Target, the Verruc_Plancto-restricted protein of a Planctomycetota bacterium: MNDALEERLGTLCRRDPRYTRNAYTFVLEALDRTIQRLEAARTTSRHVGGKELLAGIRDFGRERFGPMAKEVFNHWGVLATEDFGQIVFNMISIGLLQRRPQDSIQDFADGYDFERVFERDYRVRVPWEELKS

Starting nanobody binder, numbered sequentially along its chain: QVQLVESGGGLVQAGGSLRLSCGASGTILSLFNAGWYRQASGKQRELVASIFVTGRTDYADSVKGRFTISRDNAKNTVYLQMNSLKPEDTAVYYCKASELSLSGDLDYWGQGTQVTVSS

Modelled complex:
């Protein structure tokens, strides 16, 4: 258990009660996974902007929660991709997460819809229901 | 200014154990992702073990079950316990700490400590 992290999560939740501890730790793990993927791909840019992080969150959310990802996110207080942006910038505001000049909360205005992204995969995986009837 | 200092390297017989330490000054290391990398002569630097800020750990396949990464927040130190050492573990071991950041550009490295495993 990381006591320094737990103290910072407590501060975050007190300052902004919209989001749970799990929302913050999920984003931190998604960020780490996204950085690892970019490093392995050896791209010309290693910058993880909001758009790259949102793609990582989508993929990690599918991996961890499958078709239930939207429901889990909603339980955490996360209703749209903009909430992930707010979570990131909440962490920046207390020094838990560092910001570069090119980092902007507007990068999280990617706008993918949780229902479309996560429930679309679920509907595709119910083959009997795909038939016309 | 962030500074990382490794210690605990040395010469050891195959089958032996060593514990590497990575101490930090100028920051709270517990709020960083941390890891150990190694570089054998003539080879690329490779990840050995990492410890995420939430406590999750990852290991290279070649060291799983033999090496353990851990963190002591009170001492601002990250450890690598290396057991059942083999000659192929011979390398310079580097501590890396990464700031939590939207970019992966804020990495800090120690100067390295030599580990030599004799057959």

All structures and binding outcomes here are computed predictions, not measurements.

## Mutant 1

Problem: In the binder's CDR3, Leu102 touches target Val88, Leu97 and Asp103 and shares a backbone hydrogen bond with target Val48. Binder Leu106 rests on target Gln98. Does Leu102Ile/Leu106Ile make a better binder?

Solution: Yes, it is predicted to, and it becomes the reference on which further mutants are built. Ile102 touches target Val88, Asp103 and Phe108, and its backbone bond moves to Gln98, while Ile106 makes no lasting contact. Branched isoleucine may fit this largely hydrophobic patch better, but neither mutation can be credited separately.

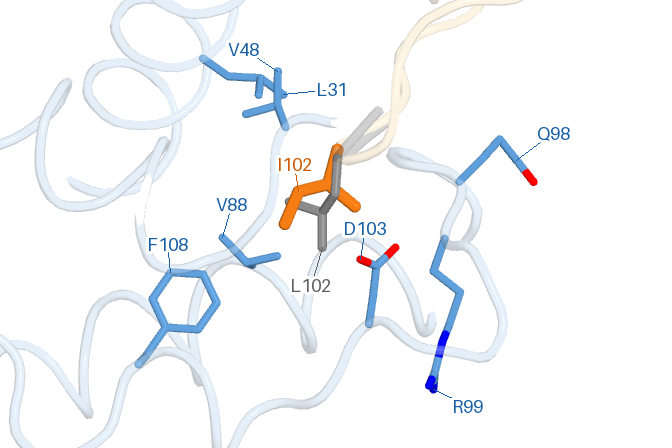
Leu102Ile near target Val88, Gln98 and Phe108, with the old side chain gray, the new one orange and target residues blue. Each close-up shows one of several predicted models, with close polar atoms joined by dashes; the discussion ignores those that don't recur across predictions.

## Mutant 2

Problem: The backbone of binder Ser30, in CDR1, hydrogen-bonds to target Asn2. Which binds more strongly, Ser30Lys or the reference?

Solution: The reference, by a wide predicted margin. Lys30 finds no stable partner, binder Glu99 leaves target Gln98, and target Arg46 pairs with binder Asp107 while nearing the like-charged binder Lys96. These distant changes suggest a shifted pose.

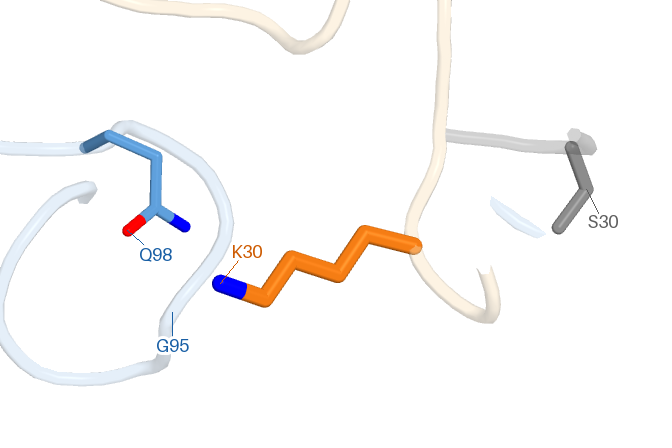
Ser30Lys, with the old binder overlaid on the new pose and target Gly95 and Gln98 drawn.

## Mutant 3

Problem: Binder Arg56, in CDR2, forms salt bridges with target Glu29 and Asp32. Binder Ser101, in CDR3, grazes target Leu31, Ile35, Leu97 and Gln98. Suppose Arg56Lys/Ser101Leu is introduced: what happens to binding?

Solution: It is predicted to weaken greatly. The mutant cannot be placed reliably, so its contacts offer no explanation. Lysine may bridge the two acids less well, or leucine may crowd the interface.

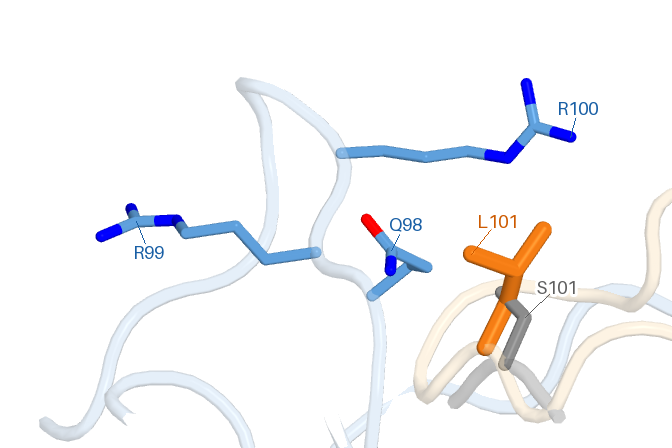
Ser101Leu beside target Gln98, Arg99 and Arg100.

## Mutant 4

Problem: Binder Ser103, in CDR3, lies against target Arg100. Is Ser103Leu deleterious to binding?

Solution: Yes, severely so in the prediction. Leu103 touches target Arg99 and Arg100, but binder Asn73 loses its hydrogen bond to target Asp3, and binder Arg56 approaches the like-charged target Arg33. A bulky hydrophobic group probably suits this charged loop poorly.

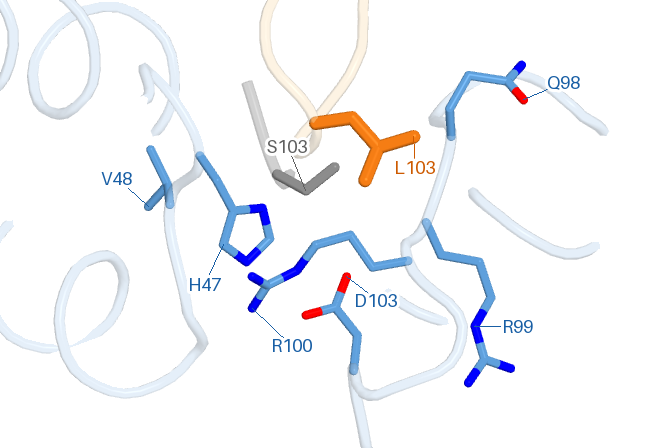
Ser103Leu near target Arg99, Arg100 and Asp103.

## Mutant 5

Problem: Binder Leu100, in CDR3, contacts target Leu97 and pairs its backbone with that of target Gln98. Does Leu100Thr make a better binder?

Solution: No, a far worse one is predicted. No dependable pose emerges to show why. Threonine is shorter and more polar, and may cover the hydrophobic target Leu97 poorly.

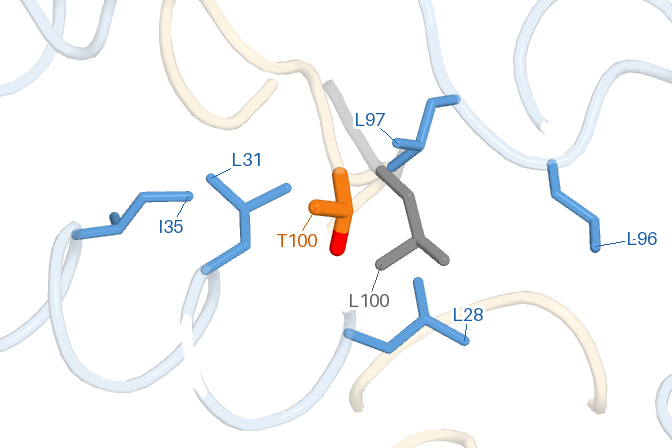
Leu100Thr among target Leu28, Leu31, Leu96 and Leu97.

## Mutant 6

Problem: Binder Phe52, in CDR2, lies across Leu28, Glu29 and Asp32 of a target helix. How does Phe52Thr rank against the reference?

Solution: The reference is predicted to bind more strongly. Thr52 reaches only target Asp32, and hydrogen bonds from binder Asn73 to target Asp3 and from binder Ile102 to target Gln98 disappear. In this reference, the broad ring may help steady the pose.

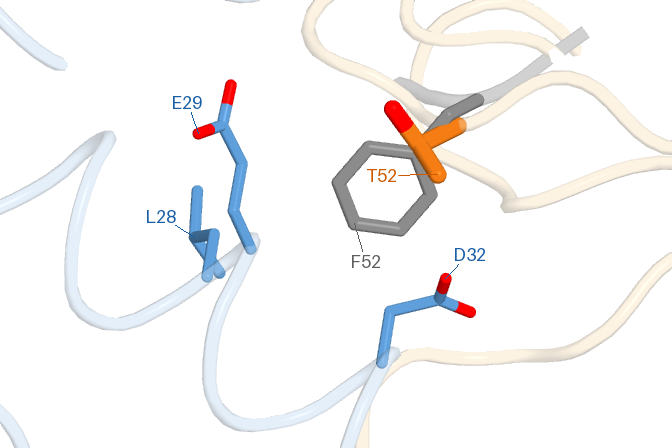
Phe52Thr against target Leu28, Glu29 and Asp32.

## Mutant 7

Problem: Binder Glu99, in CDR3, leans on target Gln98. Suppose Glu99Tyr is introduced: how does binding respond?

Solution: Predicted binding falls sharply. Tyr99 keeps that contact and hydrogen-bonds to the backbone of target Gly95, and its neighbours gain contacts too. However, binder Lys96 nears the like-charged target Arg46, and binder Asn73 releases target Asp3. These costs may outweigh the local gains.

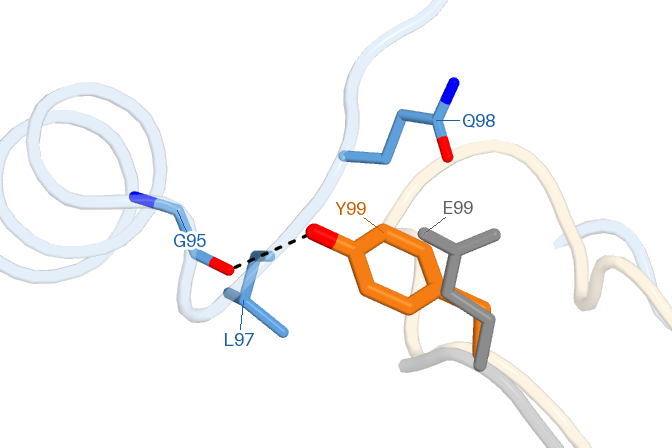
Glu99Tyr beside target Gly95, Leu97 and Gln98.

## Mutant 8

Problem: Binder Leu31, in CDR1, sits against target Ala4 and Arg8. Is Leu31Tyr deleterious?

Solution: No, it is predicted to be neutral, and the reference stands. Tyr31 retains both contacts, reaches target Leu96 and hydrogen-bonds to target Arg8. There seems to be room for a ring, and the new bond may merely replace one with water.

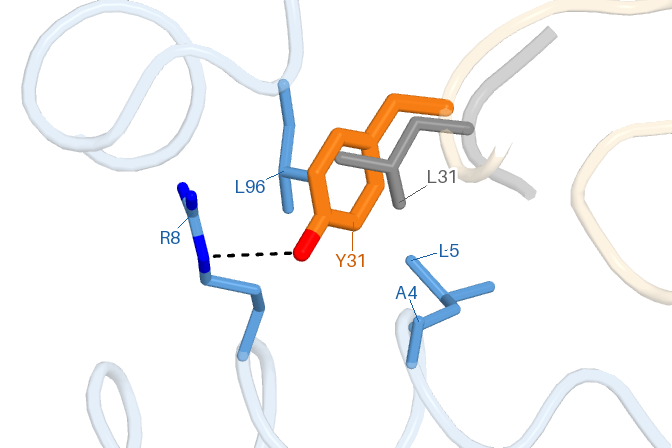
Leu31Tyr near target Ala4, Arg8 and Leu96.

## Mutant 9

Problem: Binder Asp105, in CDR3, only brushes target Ile35. Does Asp105Asn improve the binder?

Solution: Yes, predicted binding improves, and this mutant becomes the reference. Asn105 brushes the same residue, so contacts do not explain the gain. A neutral amide may be easier than a charge to hold beside a hydrophobic side chain.

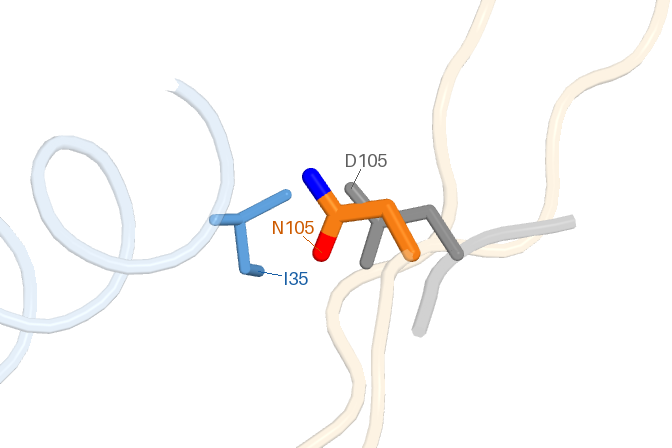
Asp105Asn beside target Ile35.

## Mutant 10

Problem: Binder Ile102 now touches target Val88, Arg99 and Asp103, with a backbone bond to target Gln98. Which binds more strongly, Ile102Val or the reference?

Solution: Neither; they look equivalent in the prediction, and isoleucine stays. Val102 keeps the backbone bond and settles against target Ile92, Leu97 and Asp103. The smaller branched side chain apparently finds comparable packing here.

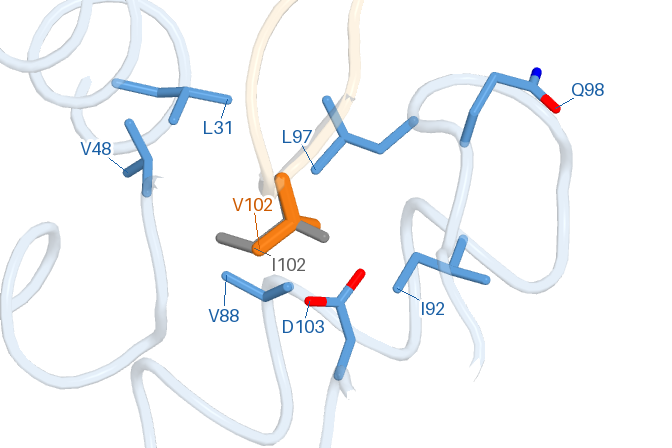
Ile102Val among target Val88, Ile92, Leu97 and Asp103.

## Mutant 11

Problem: Binder Leu100 still meets target Leu97 and bonds to the backbone of target Gln98. Suppose Leu100Phe is introduced: what happens to binding?

Solution: It is expected to weaken greatly. Phe100 keeps both interactions and adds target Leu28. Yet binder Thr54 loses its contact with target Leu5 and its hydrogen bond to target Glu29, and binder Asn73 parts from target Asp3. The ring may push other regions out of position.

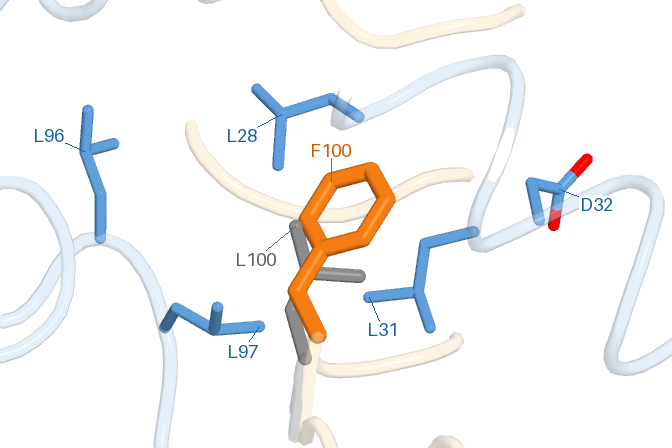
Leu100Phe near target Leu28, Asp32 and Leu97.

## Mutant 12

Problem: Binder Phe32, in CDR1, has no persistent contact with the target. Is Phe32Gly deleterious?

Solution: No, it is predicted to be advantageous and joins the reference. Gly32 has no steady contact either, but binder Val53 gains target Leu5 and Leu28, and binder Ser101 bonds to the backbone of target Gln98. Binder Leu31 and Thr54 leave target Leu5, and binder Ile102 gives up its backbone bond to target Gln98. The benefit is probably indirect, with glycine letting the loops resettle.

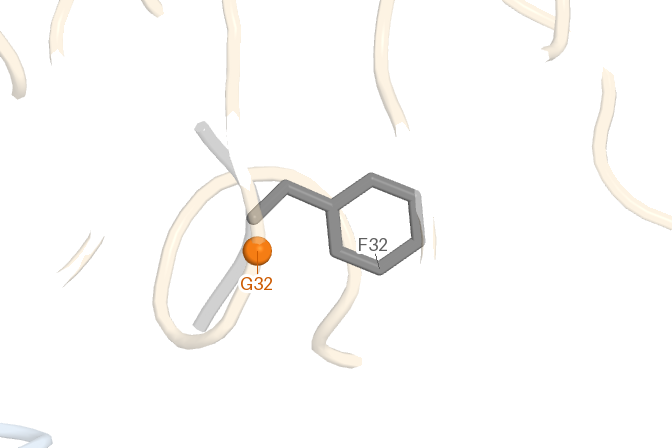
Phe32Gly, with no target residue near enough to draw.

## Mutant 13

Problem: Binder Thr54, in CDR2, touches and hydrogen-bonds to target Glu29. Binder Ile102 now nestles among target Leu31, Leu53, Val88, Asp103 and Phe108, with a backbone bond to Gly49. Does Thr54Val/Ile102Val make a better binder?

Solution: No, a worse one is predicted. Val54 touches target Leu5, Thr25, Leu28 and Glu29 but lacks the bonding hydroxyl, while Val102 touches only target Gly49. Either loss could matter: Ile102Val alone is neutral in mutant 10, but that reference packs differently.

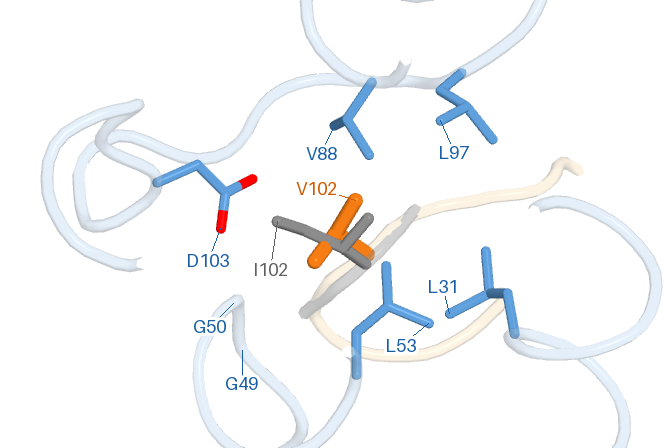
Ile102Val near target Gly49, Leu53 and Val88.

## Mutant 14

Problem: With Gly32 in the binder, its Leu100 holds just the backbone bond to target Gln98. How does Leu100Phe rank against this reference?

Solution: The reference is predicted to bind far more strongly. Phe100 meets target Leu28 and Leu97, and some contacts form elsewhere, but binder Val53 leaves target Leu28 and binder Thr54 leaves target Glu29. Again, the ring seems to gain its place at CDR2's expense.

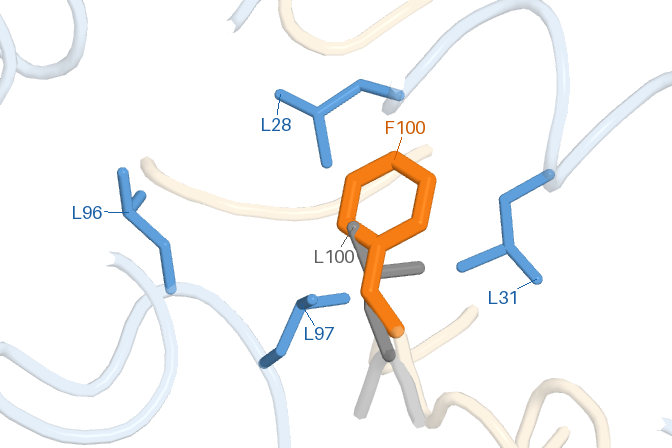
Leu100Phe among target Leu28, Leu31, Leu96 and Leu97.

## Mutant 15

Problem: Binder Phe52 still covers target Leu28, Glu29 and Asp32. Suppose Phe52Thr is introduced into the present reference: what happens to binding?

Solution: Little change is predicted, and phenylalanine stays. Thr52 only grazes target Asp32, binder Thr54 loses its hydrogen bond to target Glu29, and binder Arg56 its salt bridge to target Asp32. The contacts do not explain this tolerance. The contrast with mutant 6 suggests that the ring's value depends on the surrounding sequence.

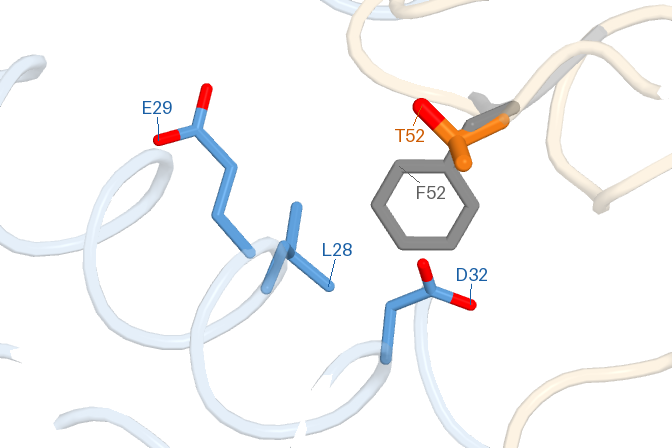
Phe52Thr beside target Leu28, Glu29 and Asp32.

## Mutant 16

Problem: Binder Ile102 occupies the pocket formed by target Leu31, Leu53, Val88, Asp103 and Phe108. Is Ile102Arg deleterious?

Solution: Yes, the predicted loss is large. Arg102 hydrogen-bonds with target His47 and Val48, but loses Leu53 and Val88 and forms no salt bridge with target Asp103. Placing a charge in this mostly hydrophobic pocket likely costs more than the new bonds repay.

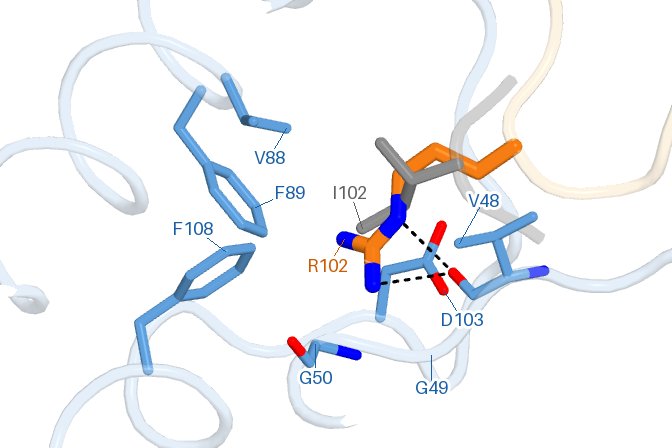
Ile102Arg near target Val48, Val88, Asp103 and Phe108.

## Mutant 17

Problem: Binder Thr54 hydrogen-bonds to target Glu29, and the backbone of binder Gly104, in CDR3, to target Arg100. Does Thr54Ile/Gly104Leu improve the binder?

Solution: No, modelled binding is much weaker. Ile54 contacts target Leu5, Leu28 and Glu29, Leu104 merely skims target Arg46, Arg100 and Gln102, and both hydrogen bonds vanish. Added bulk may disturb either loop, though the effects cannot be separated.

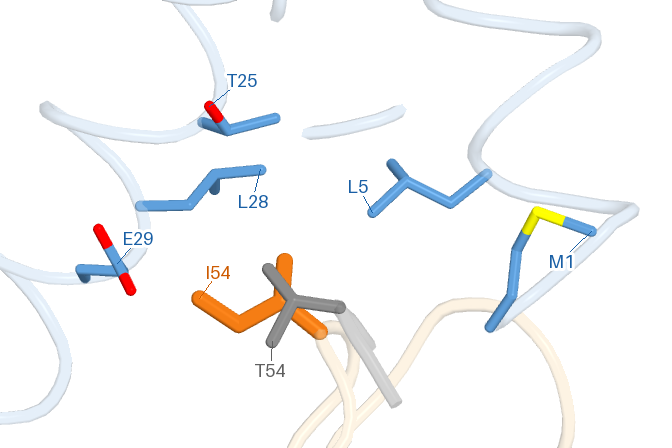
Thr54Ile near target Leu5, Leu28 and Glu29.

## Mutant 18

Problem: Binder Val53, in CDR2, touches target Leu5 and Leu28. Its backbone bonds to target Asn2, as that of binder Gly104 does to target Arg100. Which binds more strongly, Val53Ala/Gly104Tyr or the reference?

Solution: The reference, by a large computed margin. Ala53 keeps its backbone bond but loses both leucines. Tyr104 trades its bond for contact with target His47, Arg100 and Gln102, and binder Arg56 loses its salt bridge to target Glu29. Lost hydrophobic packing, lost glycine flexibility or both may be responsible.

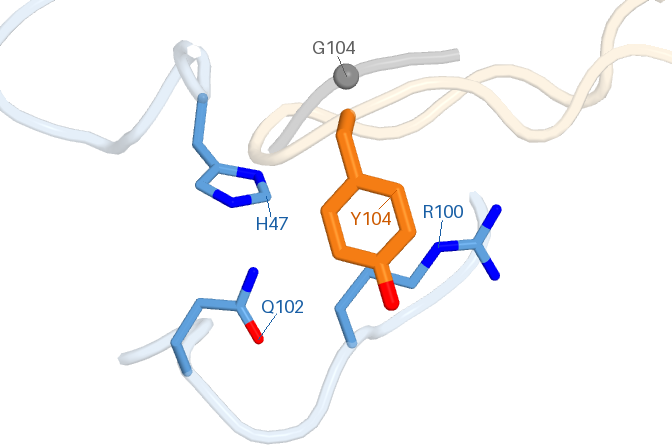
Gly104Tyr beside target His47, Arg100 and Gln102.

## What the predictions favor

The best design carries Phe32Gly/Leu102Ile/Asp105Asn/Leu106Ile. It is predicted to bind far better than the starting nanobody, with a confidently modelled interface.

Its sequence: QVQLVESGGGLVQAGGSLRLSCGASGTILSLGNAGWYRQASGKQRELVASIFVTGRTDYADSVKGRFTISRDNAKNTVYLQMNSLKPEDTAVYYCKASELSISGNIDYWGQGTQVTVSS

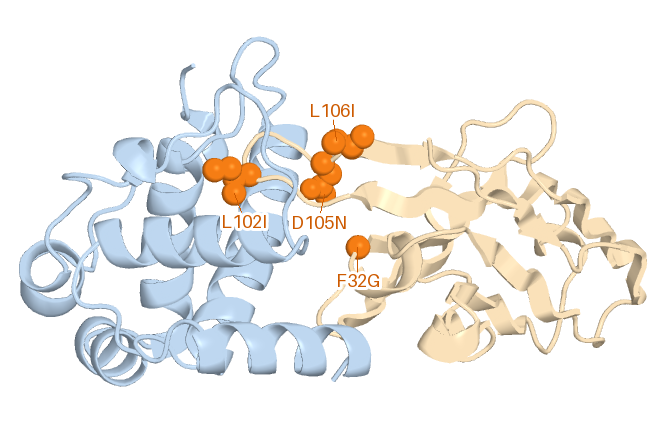
The whole final complex, with the target pale blue, the binder pale orange and side chains that differ from the start as orange spheres.

In the binder's CDR3, the predictions favor a branched hydrophobic residue at 102, with isoleucine filling the pocket around target Val88 and Phe108. Leucine suits 100, where both threonine and phenylalanine fare badly. Small residues at binder 101, 103 and 104 hydrogen-bond to the target loop bearing Gln98, Arg100 and Asp103. Glutamate is preferred to tyrosine at binder 99, and asparagine to aspartate at 105.

In CDR2, the favored design sets Val53 against target Leu5 and Leu28, Thr54 against target Glu29, and Arg56 across target Glu29 and Asp32, although these positions are mutated only in pairs with others. Binder Phe52 matters in one background but not another. In CDR1, the predictions favor Ser30 beside target Asn2, leucine or tyrosine at 31, and glycine at 32, away from direct contact.

They argue against a positive charge at binder 30 or 102, and against extra bulk along 99 to 104, where new local contacts repeatedly come with losses elsewhere in the interface.